The site on this target, a peptidyl-prolyl cis-trans isomerase from Planctomycetia, poses a problem of mixed chemistry. Aromatic and aliphatic side chains lie beside charged ones, spread over strands, loops and a little helix. A binder has to cover the oily parts without stranding polar groups, and ours is a 122-residue nanobody.

Target sequence: MSQMSVLLKTPKSIVLTNLMMLLIAIAGCGDREYAWDPLRIDSDAPTEHSTTKSGLKYKVLRKGSGDFPLDGDKVWTHFKLSLTDGTVIDNSYRMGFASEFKVGDKNHPVGFNEGMKLIAEGGMIELVMSPEIGYGDTSIGAIPGGSTIIYQIELIKIR

Starting nanobody: QVQLVESGGGSVQAGGSLRLSCAASGSDFGIVTMGWYRQAPGKQRELVAAISIGGGTNYADFVKGRFTISRDNAKNTVYLQMNSLKPEDTAVYYCKADAMSVVRRTDRYDYWGQGTQVTVSS

Structure prediction before any mutation:
Amino acid sequence: MSQMSVLLKTPKSIVLTNLMMLLIAIAGCGDREYAWDPLRIDSDAPTEHSTTKSGLKYKVLRKGSGDFPLDGDKVWTHFKLSLTDGTVIDNSYRMGFASEFKVGDKNHPVGFNEGMKLIAEGGMIELVMSPEIGYGDTSIGAIPGGSTIIYQIELIKIR
Amino acid sequence: QVQLVESGGGSVQAGGSLRLSCAASGSDFGIVTMGWYRQAPGKQRELVAAISIGGGTNYADFVKGRFTISRDNAKNTVYLQMNSLKPEDTAVYYCKADAMSVVRRTDRYDYWGQGTQVTVSS
């Protein structure tokens, strides 16, 4: 028990040691976003959105290294769809499976189809879609009419 | 509270087709994801297909392009077009909806239909 002198110190010493070991373990597992978030974001990702001619706002959260999708491609994605007030409407990571979309399908919002062509395979993008390029003025399920949508999309694979 | 009503089940010969429908009704909830699960006797309930509010789809591997899920958001209805049916597709098919309270949008619930029987004869 060569360390009993340390253990015989106050309960605060024991608690501090356990807390320090916990903090070291958390820090040793990587930075906060890498260790506890399955969505890895590049350290140099932009802090502000760019805006396309359609009014689509976007920022590339993680650059991909593969091809960019084209109209007609099937893509597998993970995504989080939320409102500007922070309400999370849908989250594919909760389901545990990637979702398939056909890029350019008229059943998808114009902003989604445009945004999918802005990120390479393996990348992740954040889209901000006004109702005009998103889901319109009529409520659709849990999405209120006239909503601005924040869509975070990880492009897992093309085809 | 959301209620789900399945229809379109029945018996068909192998190689045939069926179209399942599931209509969601209720107040104070918005549907997010809808889908179909199936359960054969003595087996666990398994995913067949799901479709998100944004139109993203997910299919079980055994579907192999034979089934197509779609939804009509105006009617809160999901459809499953089942083609090239095999005897191993015989099961009770359950509609599932993931819904969010439109009053308290932190509240989410899963709802299940009563099931509709699909029987595929060889």
């Amino acid at each position: 028990m060569s360390q009993m002198s340390v253990l015989l110190k106050t309960p605060k010493s024991i608690v501090l040691t356990n807390l320090m070991m916990l903090l070291i373990a958390i820090a040793g597992c990587g930075d906060r976003e890498y260790a506890w978030d399955p969505l890895r974001i590049d350290s140099d990702a932009p802090t502000e959105h760019s805006t396309t001619k359609s009014g689509l706002k976007y920022k590339v959260l993680r650059k991909g290294s593969g091809d960019f999708p084209l109209d007609g491609d099937k893509v597998w994605t993970h995504f989080k769809l939320s409102l500007t007030d922070g309400t999370v409407i849908d989250n594919s990571y909760r389901m545990g499976f990637a979702s398939e979309f056909k890029v350019g399908d008229k059943n998808h919002p114009v902003g989604f189809n445009e945004g999918m062509k802005l990120i390479a395979e393996g990348g992740m993008i954040e889209l901000v879609m006004s109702p005009e390029i998103g889901y319109g003025d009529t409520s659709i399920g849990a999405i209120p009419g006239g909503s601005t949508i924040i869509y975070q999309i990880e492009l897992i694979k093309i085809r | 509270q959301v209620q789900l009503v399945e229809s379109g089940g029945g018996s068909v010969q192998a190689g045939g087709s069926l179209r399942l429908s599931c209509a969601a009704s209720g107040s104070d909830f918005g549907i997010v994801t809808m889908g179909w699960y199936r359960q054969a006797p003595g087996k666990q309930r398994e995913l067949v297909a799901a479709i998100s509010i944004g139109g993203g789809t997910n299919y079980a591997d055994f579907v192999k392009g034979r089934f197509t899920i779609s939804r009509d958001n105006a009617k809160n209805t999901v459809y499953l077009q089942m083609n090239s049916l095999k005897p191993e597709d015989t099961a009770v098919y359950y509609c599932k909806a993931d819904a969010m309270s439109v009053v308290r949008r932190t509240d989410r619930y899963d709802y299940w239909g009563q099931g509709t029987q699909v029987t595929v004869s060889s």

Residues are numbered sequentially along each chain, with no antibody numbering scheme. All structures are computed, and the effect of each swap is inferred from those models rather than measured. Every step alters the parent sequence, meaning the best design so far, and swaps always refer to the binder.

## Step 1: D98V

Problem: The binder's D98, in CDR3, grazes the target's R94. Would D98V disrupt predicted binding?

Solution: No, it looks undisturbed, and the parent stays. Valine finds no steady partner, suggesting that this acid contributes little in the starting pose.

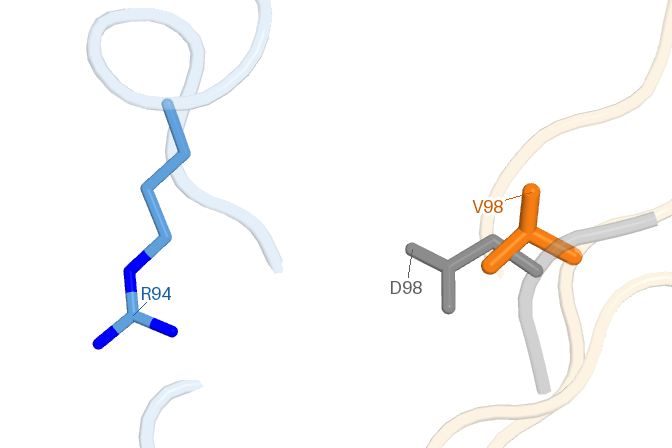
D98V beside the target's R94, with the old side chain gray, the new one orange and target residues blue. The close-ups each come from a single predicted structure, whose polar contacts are dashed; some don't hold up in repeat predictions, and the text doesn't count them.

## Step 2: M100L and R108Y

Problem: In CDR3, M100 rests on the target's T87, I89 and A142. The binder's R108 hydrogen-bonds to the backbone of target V88 and I89, near the like-charged R94. Is M100L with R108Y a predicted improvement or a regression?

Solution: Neither; it performs on par and is set aside. Leucine loses the target's T87, while tyrosine keeps the backbone bonds and leans on R94. Small gains and losses may cancel.

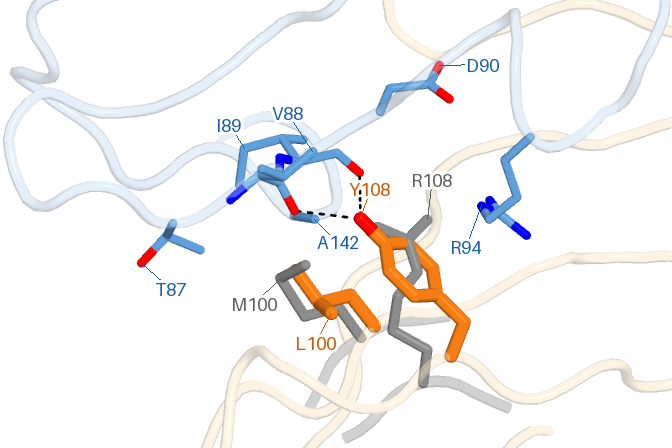
M100L and R108Y among the target's T87, V88, I89, R94 and A142.

## Step 3: S52K and M100F

Problem: CDR2's S52 skims the target's F79 and D90, and M100 covers its T87, I89 and A142. Should S52K with M100F be considered a downgrade?

Solution: Yes, a large predicted downgrade. The model cannot place this binder reliably, so contacts offer no explanation. Either larger side chain might crowd the interface.

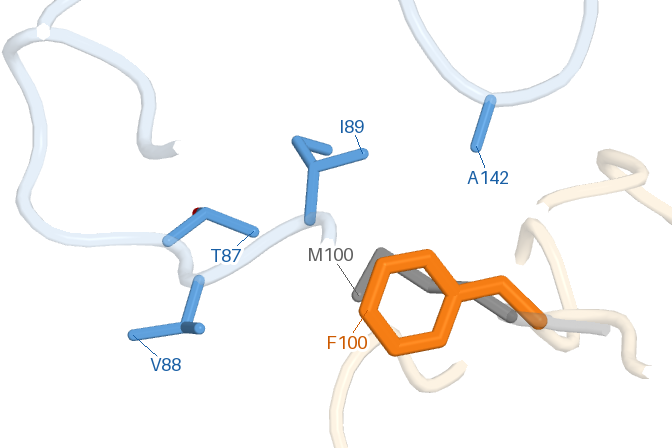
M100F with the target's T87, V88, I89 and A142.

## Step 4: G30S

Problem: G30, in CDR1, lightly meets the target's G141 and A142. How would you characterise the outcome of G30S?

Solution: Severely impaired predicted binding. Serine presses against target A142, the binder's I31 loses its backbone hydrogen bond to that residue, and M100 loses contact with target T87 and A142. Even a small side chain seems to pry these loops apart.

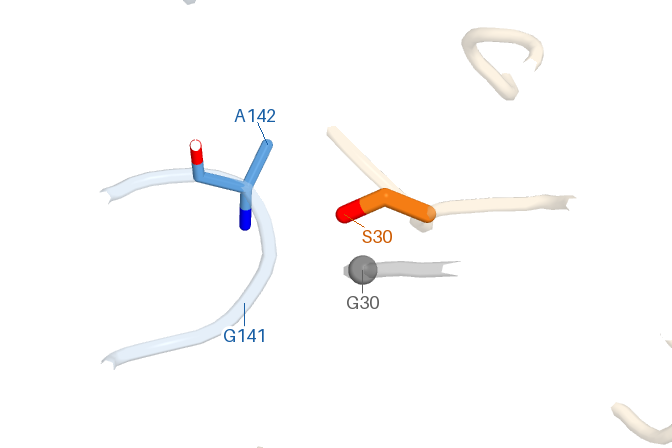
G30S next to the target's G141 and A142.

## Step 5: I53T

Problem: CDR2's I53 contacts the target's I89, D90 and the loop from I140 to I143. Would I53T disrupt binding?

Solution: Yes, predicted binding weakens. The pose moves, threonine retains only target I140 and I143, and the binder's R105 loses its salt bridge to target D85. A hydroxyl probably suits those two isoleucines poorly.

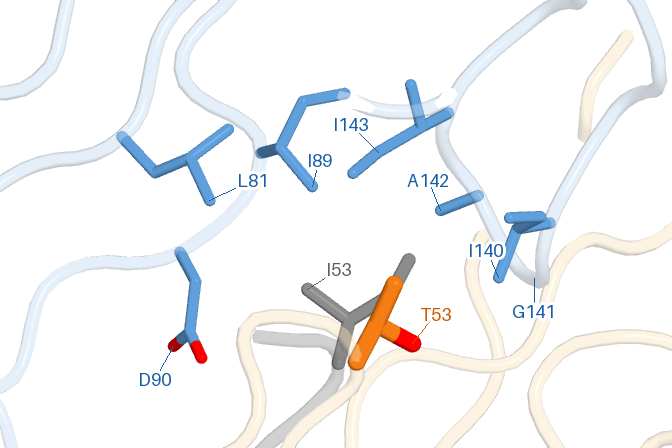
I53T among the target's I89, D90, I140 and I143.

## Step 6: G55S and G56S

Problem: These CDR2 glycines brush the target, G55 at E100, F101 and H108, and G56 from S99 to F101. Is G55S with G56S an improvement or a regression?

Solution: A predicted regression. The serines make only glancing contacts, though the binder's G54 gains a backbone hydrogen bond to target H108. The loop may need backbone angles that glycine adopts most easily.

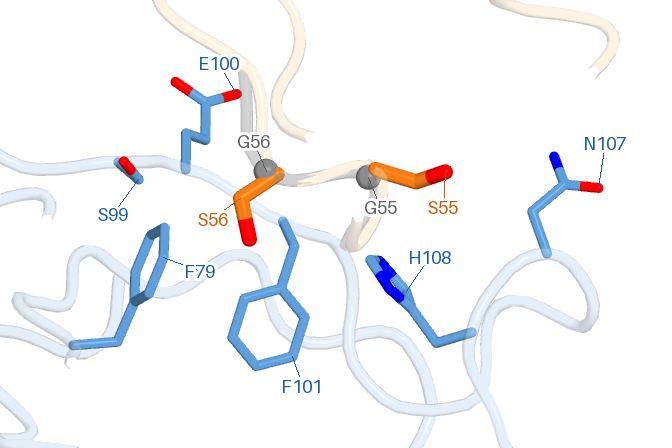
G55S and G56S near the target's F79, F101, N107 and H108.

## Step 7: G54F

Problem: CDR2's G54 sits at the fringe of the target's F101, H108, Y135 and Y151. Is G54F a downgrade?

Solution: Yes, the model ranks it lower. The ring reaches target L81, Y135 and I143, but the binder loses R105's salt bridge and its contacts from I53 to target I89 and from R108 to target V88. Filling this space apparently unseats other residues.

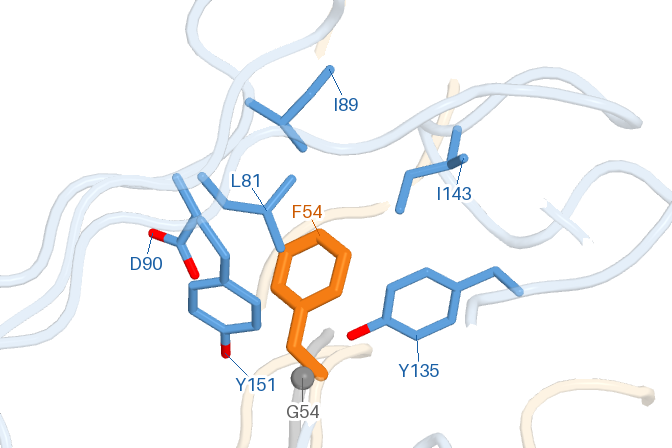
G54F near the target's L81, Y135 and I143, with the old binder laid onto the new pose.

## Step 8: I53V

Problem: The binder's I53 spans the target's I89, D90 and I140 through I143. What is the outcome of I53V?

Solution: Improved predicted binding, and this becomes the parent sequence. Valine holds target I140 and I143 in a shifted pose, and the binder's G54 backbone now hydrogen-bonds to target Y135. Threonine has a similar shape and the same partners, so the benefit likely requires being both smaller and nonpolar.

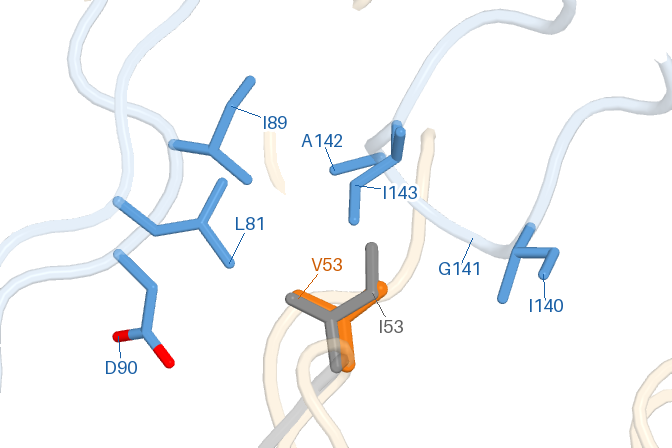
I53V among the target's I89, D90, I140 and I143.

## Step 9: G30S and G54I

Problem: The binder's G30 skims target G141 and A142, while its G54 bonds to target Y135. Would G30S with G54I disrupt binding?

Solution: Yes, predicted binding falls sharply. Isoleucine meets the target's F79, L81, F101, Y135 and Y151, but the pose moves, the hydrogen bond disappears, and the binder's V53 and M100 lose contacts. G30S was costly alone, so isoleucine's share is unclear.

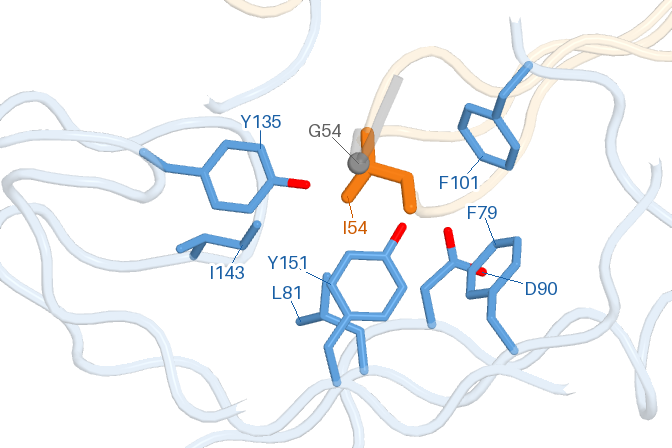
G54I among the target's F79, L81, F101, Y135 and Y151.

## Step 10: G54F and T57R

Problem: The binder's G54 bonds to target Y135, and CDR2's T57 hydrogen-bonds to the backbone of target E100. Is G54F with T57R an improvement or a regression?

Solution: A large predicted regression. Arginine preserves the backbone pairing, but the bond to target Y135 vanishes, as does the binder's I31 bond to target A142. Phenylalanine, already unfavorable alone, is the likelier cause.

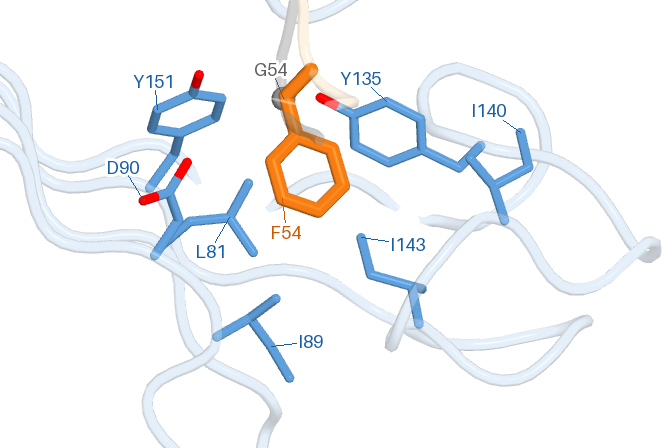
G54F among the target's L81, I89, D90, Y135 and I143.

## Step 11: G56A and T106G

Problem: The binder's G56 grazes target S99 through F101, and CDR3's T106 has no steady partner. Is G56A with T106G a downgrade?

Solution: Yes, a predicted downgrade. Alanine contacts target F79 and F101, while the binder's M100 lets go of target A142. Either the added methyl or a looser CDR3 could be responsible.

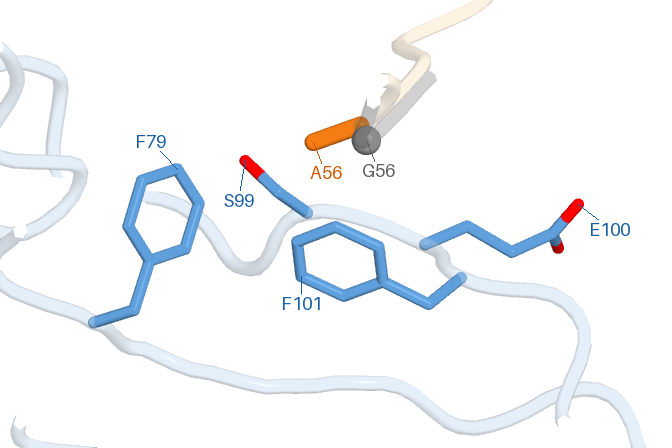
G56A facing the target's F79, S99, E100 and F101.

## Step 12: D107E

Problem: The binder's D107, in CDR3, makes no lasting target contact. What is the outcome of D107E?

Solution: Essentially unchanged predicted binding, so the parent stays. Glutamate keeps the charge and also finds no partner, which probably explains the tie.

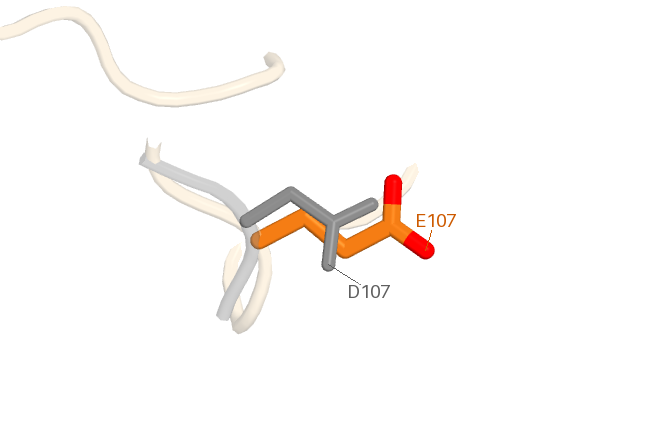
D107E, with no target residue close enough to draw.

## Step 13: G54L and G55L

Problem: The binder's G54 bonds to target Y135, and its G55 brushes target E100, F101 and H108. Would G54L with G55L disrupt binding?

Solution: Yes, the prediction worsens. L54 contacts the target's F79, L81, Y135 and Y151, and L55 its N107. The added packing seemingly cannot repay the lost hydrogen bond and backbone freedom.

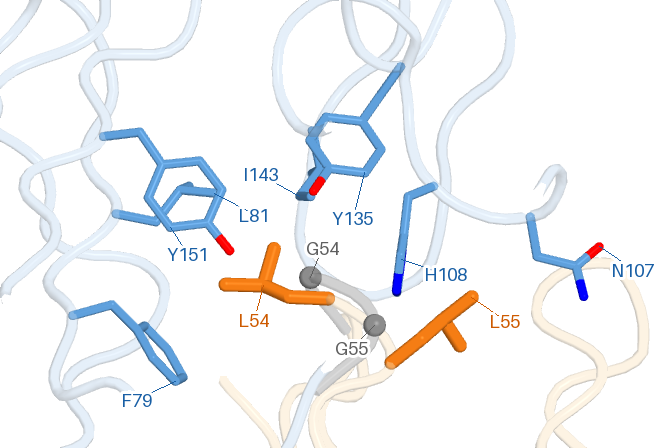
G54L and G55L among the target's F79, L81, N107, Y135 and Y151.

## Step 14: I31V and G56L

Problem: CDR1's I31 pairs backbones with target A142, and the binder's G56 skims target S99 through F101. Is I31V with G56L an improvement or a regression?

Solution: A predicted regression. Valine keeps the pairing, while leucine reaches target F79, F101 and F112 in an altered pose. Bulk at position 56 is the more plausible culprit, though it is not tested alone.

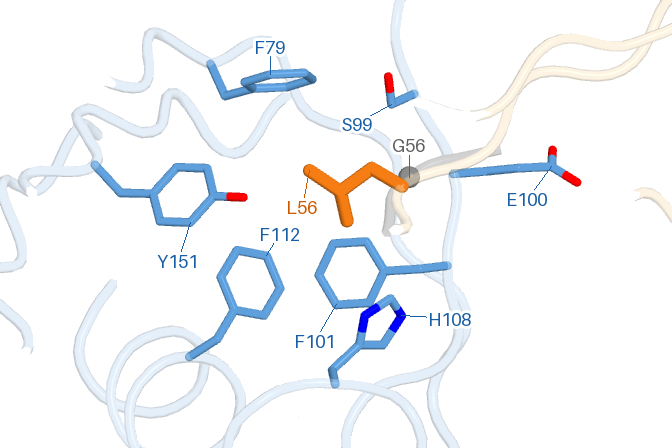
G56L against the target's F79, F101 and F112.

## Step 15: T57K and R108L

Problem: The binder's T57 bonds to the backbone of target E100. Its R108 bonds to the backbone of target I89 and lies near the target's positive R94. Is T57K with R108L a downgrade?

Solution: No, a predicted upgrade, and both swaps are carried forward. Lysine keeps the backbone pairing, and leucine nestles against target R94. The binder's T33 now hydrogen-bonds to that arginine, framework L47 meets target F97, and N58 meets target M95. Relief of charge repulsion may help, but step 2 also removed this charge without a gain, and neither swap is isolated.

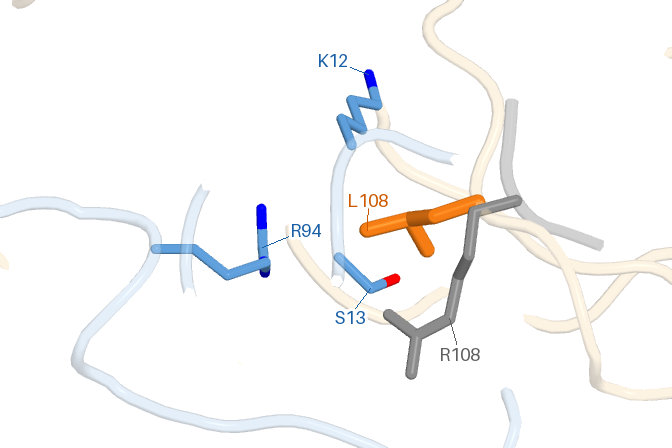
R108L with the target's K12, S13 and R94, the old binder laid onto the new pose.

## Step 16: N58Y and Y59F

Problem: CDR2's N58 contacts the target's M95 and hydrogen-bonds along its F97, A98 and S99. The binder's Y59 rests on target E100. What is the outcome of N58Y with Y59F?

Solution: Improved predicted binding, giving a new parent sequence. Y58 trades those hydrogen bonds for packing across target M95, F97, A98 and S99, and F59 stays on target E100. The binder's K57 gains a backbone bond to target S99. A broad ring plausibly suits this largely nonpolar patch, although the pair shares the credit.

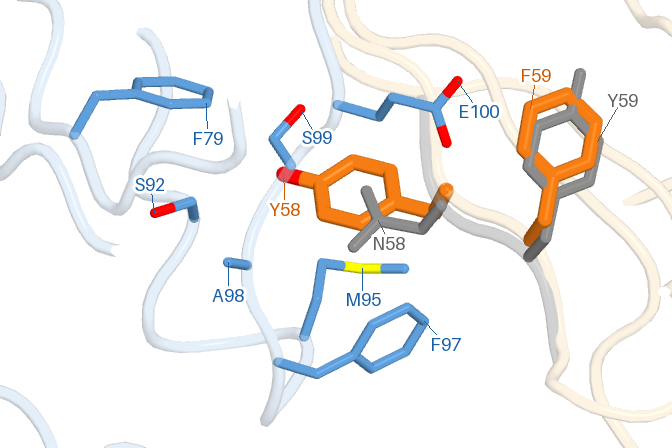
N58Y and Y59F along the target's M95, F97, A98, S99 and E100.

## Step 17: I31G and G54A

Problem: The binder's I31 and G54 use their backbones to bond to target A142 and Y135, respectively. Would I31G with G54A disrupt binding?

Solution: Yes, severely, according to the model. Both bonds vanish as the pose shifts, and the binder's T33 releases target R94. Alanine contacts target F79 and D90, but new CDR2 hydrogen bonds to D90 apparently cannot replace the lost anchors.

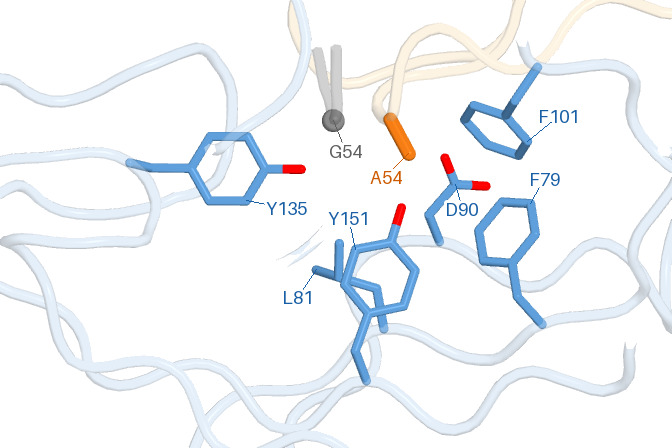
G54A among the target's F79, L81, D90 and Y135.

## Step 18: G56S and F59W

Problem: The binder's G56 grazes target S99 through F101, and its F59 lies on target E100. Is G56S with F59W an improvement or a regression?

Solution: A predicted regression. Serine touches target F79 and bonds to H108, and tryptophan stays on target E100, but the binder's K57 loses its bond to target S99. Either swap could disturb this stretch of backbone.

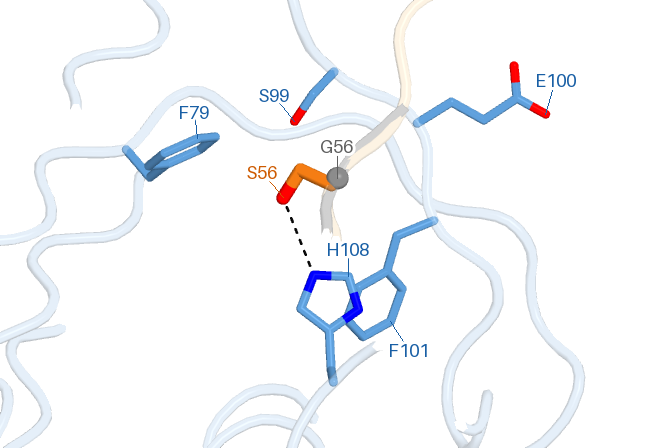
G56S beside the target's F79, S99, F101 and H108.

## What the target wants

The best design comes from step 16 and carries I53V, T57K, N58Y, Y59F and R108L. It ranks far above the start, with a confidently predicted interface.

Final nanobody: QVQLVESGGGSVQAGGSLRLSCAASGSDFGIVTMGWYRQAPGKQRELVAAISVGGGKYFADFVKGRFTISRDNAKNTVYLQMNSLKPEDTAVYYCKADAMSVVRRTDLYDYWGQGTQVTVSS

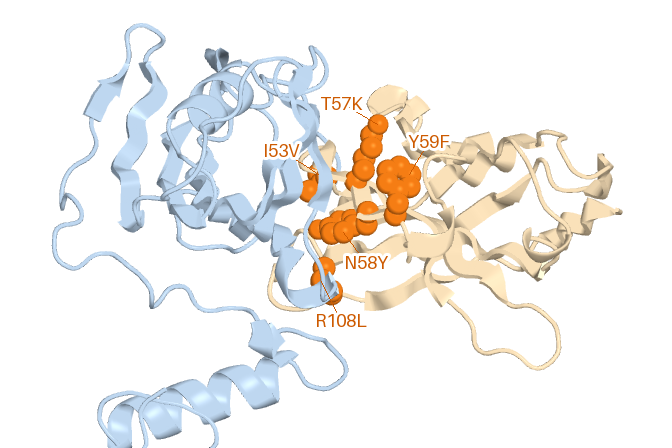
The final complex, with the target pale blue, the binder pale orange and the changed side chains as orange spheres.

The predictions favor a binder anchored by backbone hydrogen bonds: I31 to the target's A142, G54 to its Y135, and K57 to its S99 and E100. Around these, they favor a small nonpolar side chain at binder position 53, against target I140 and I143, and aromatics at 58 and 59, over the stretch from target M95 to E100. The binder's M100 covers target I89 and A142. The target's R94 is best modelled with L108 against it, a hydrogen bond from T33 and a salt bridge from D98, an acid that seemed dispensable at the start.

The predictions disfavor a hydroxyl at 53 and the combination of larger residues at 52 and 100. Above all, they favor keeping the binder's glycines at 30, 54, 55 and 56. Every variant replacing one ranks lower, even when it adds contacts, although only 30 and 54 are tested alone.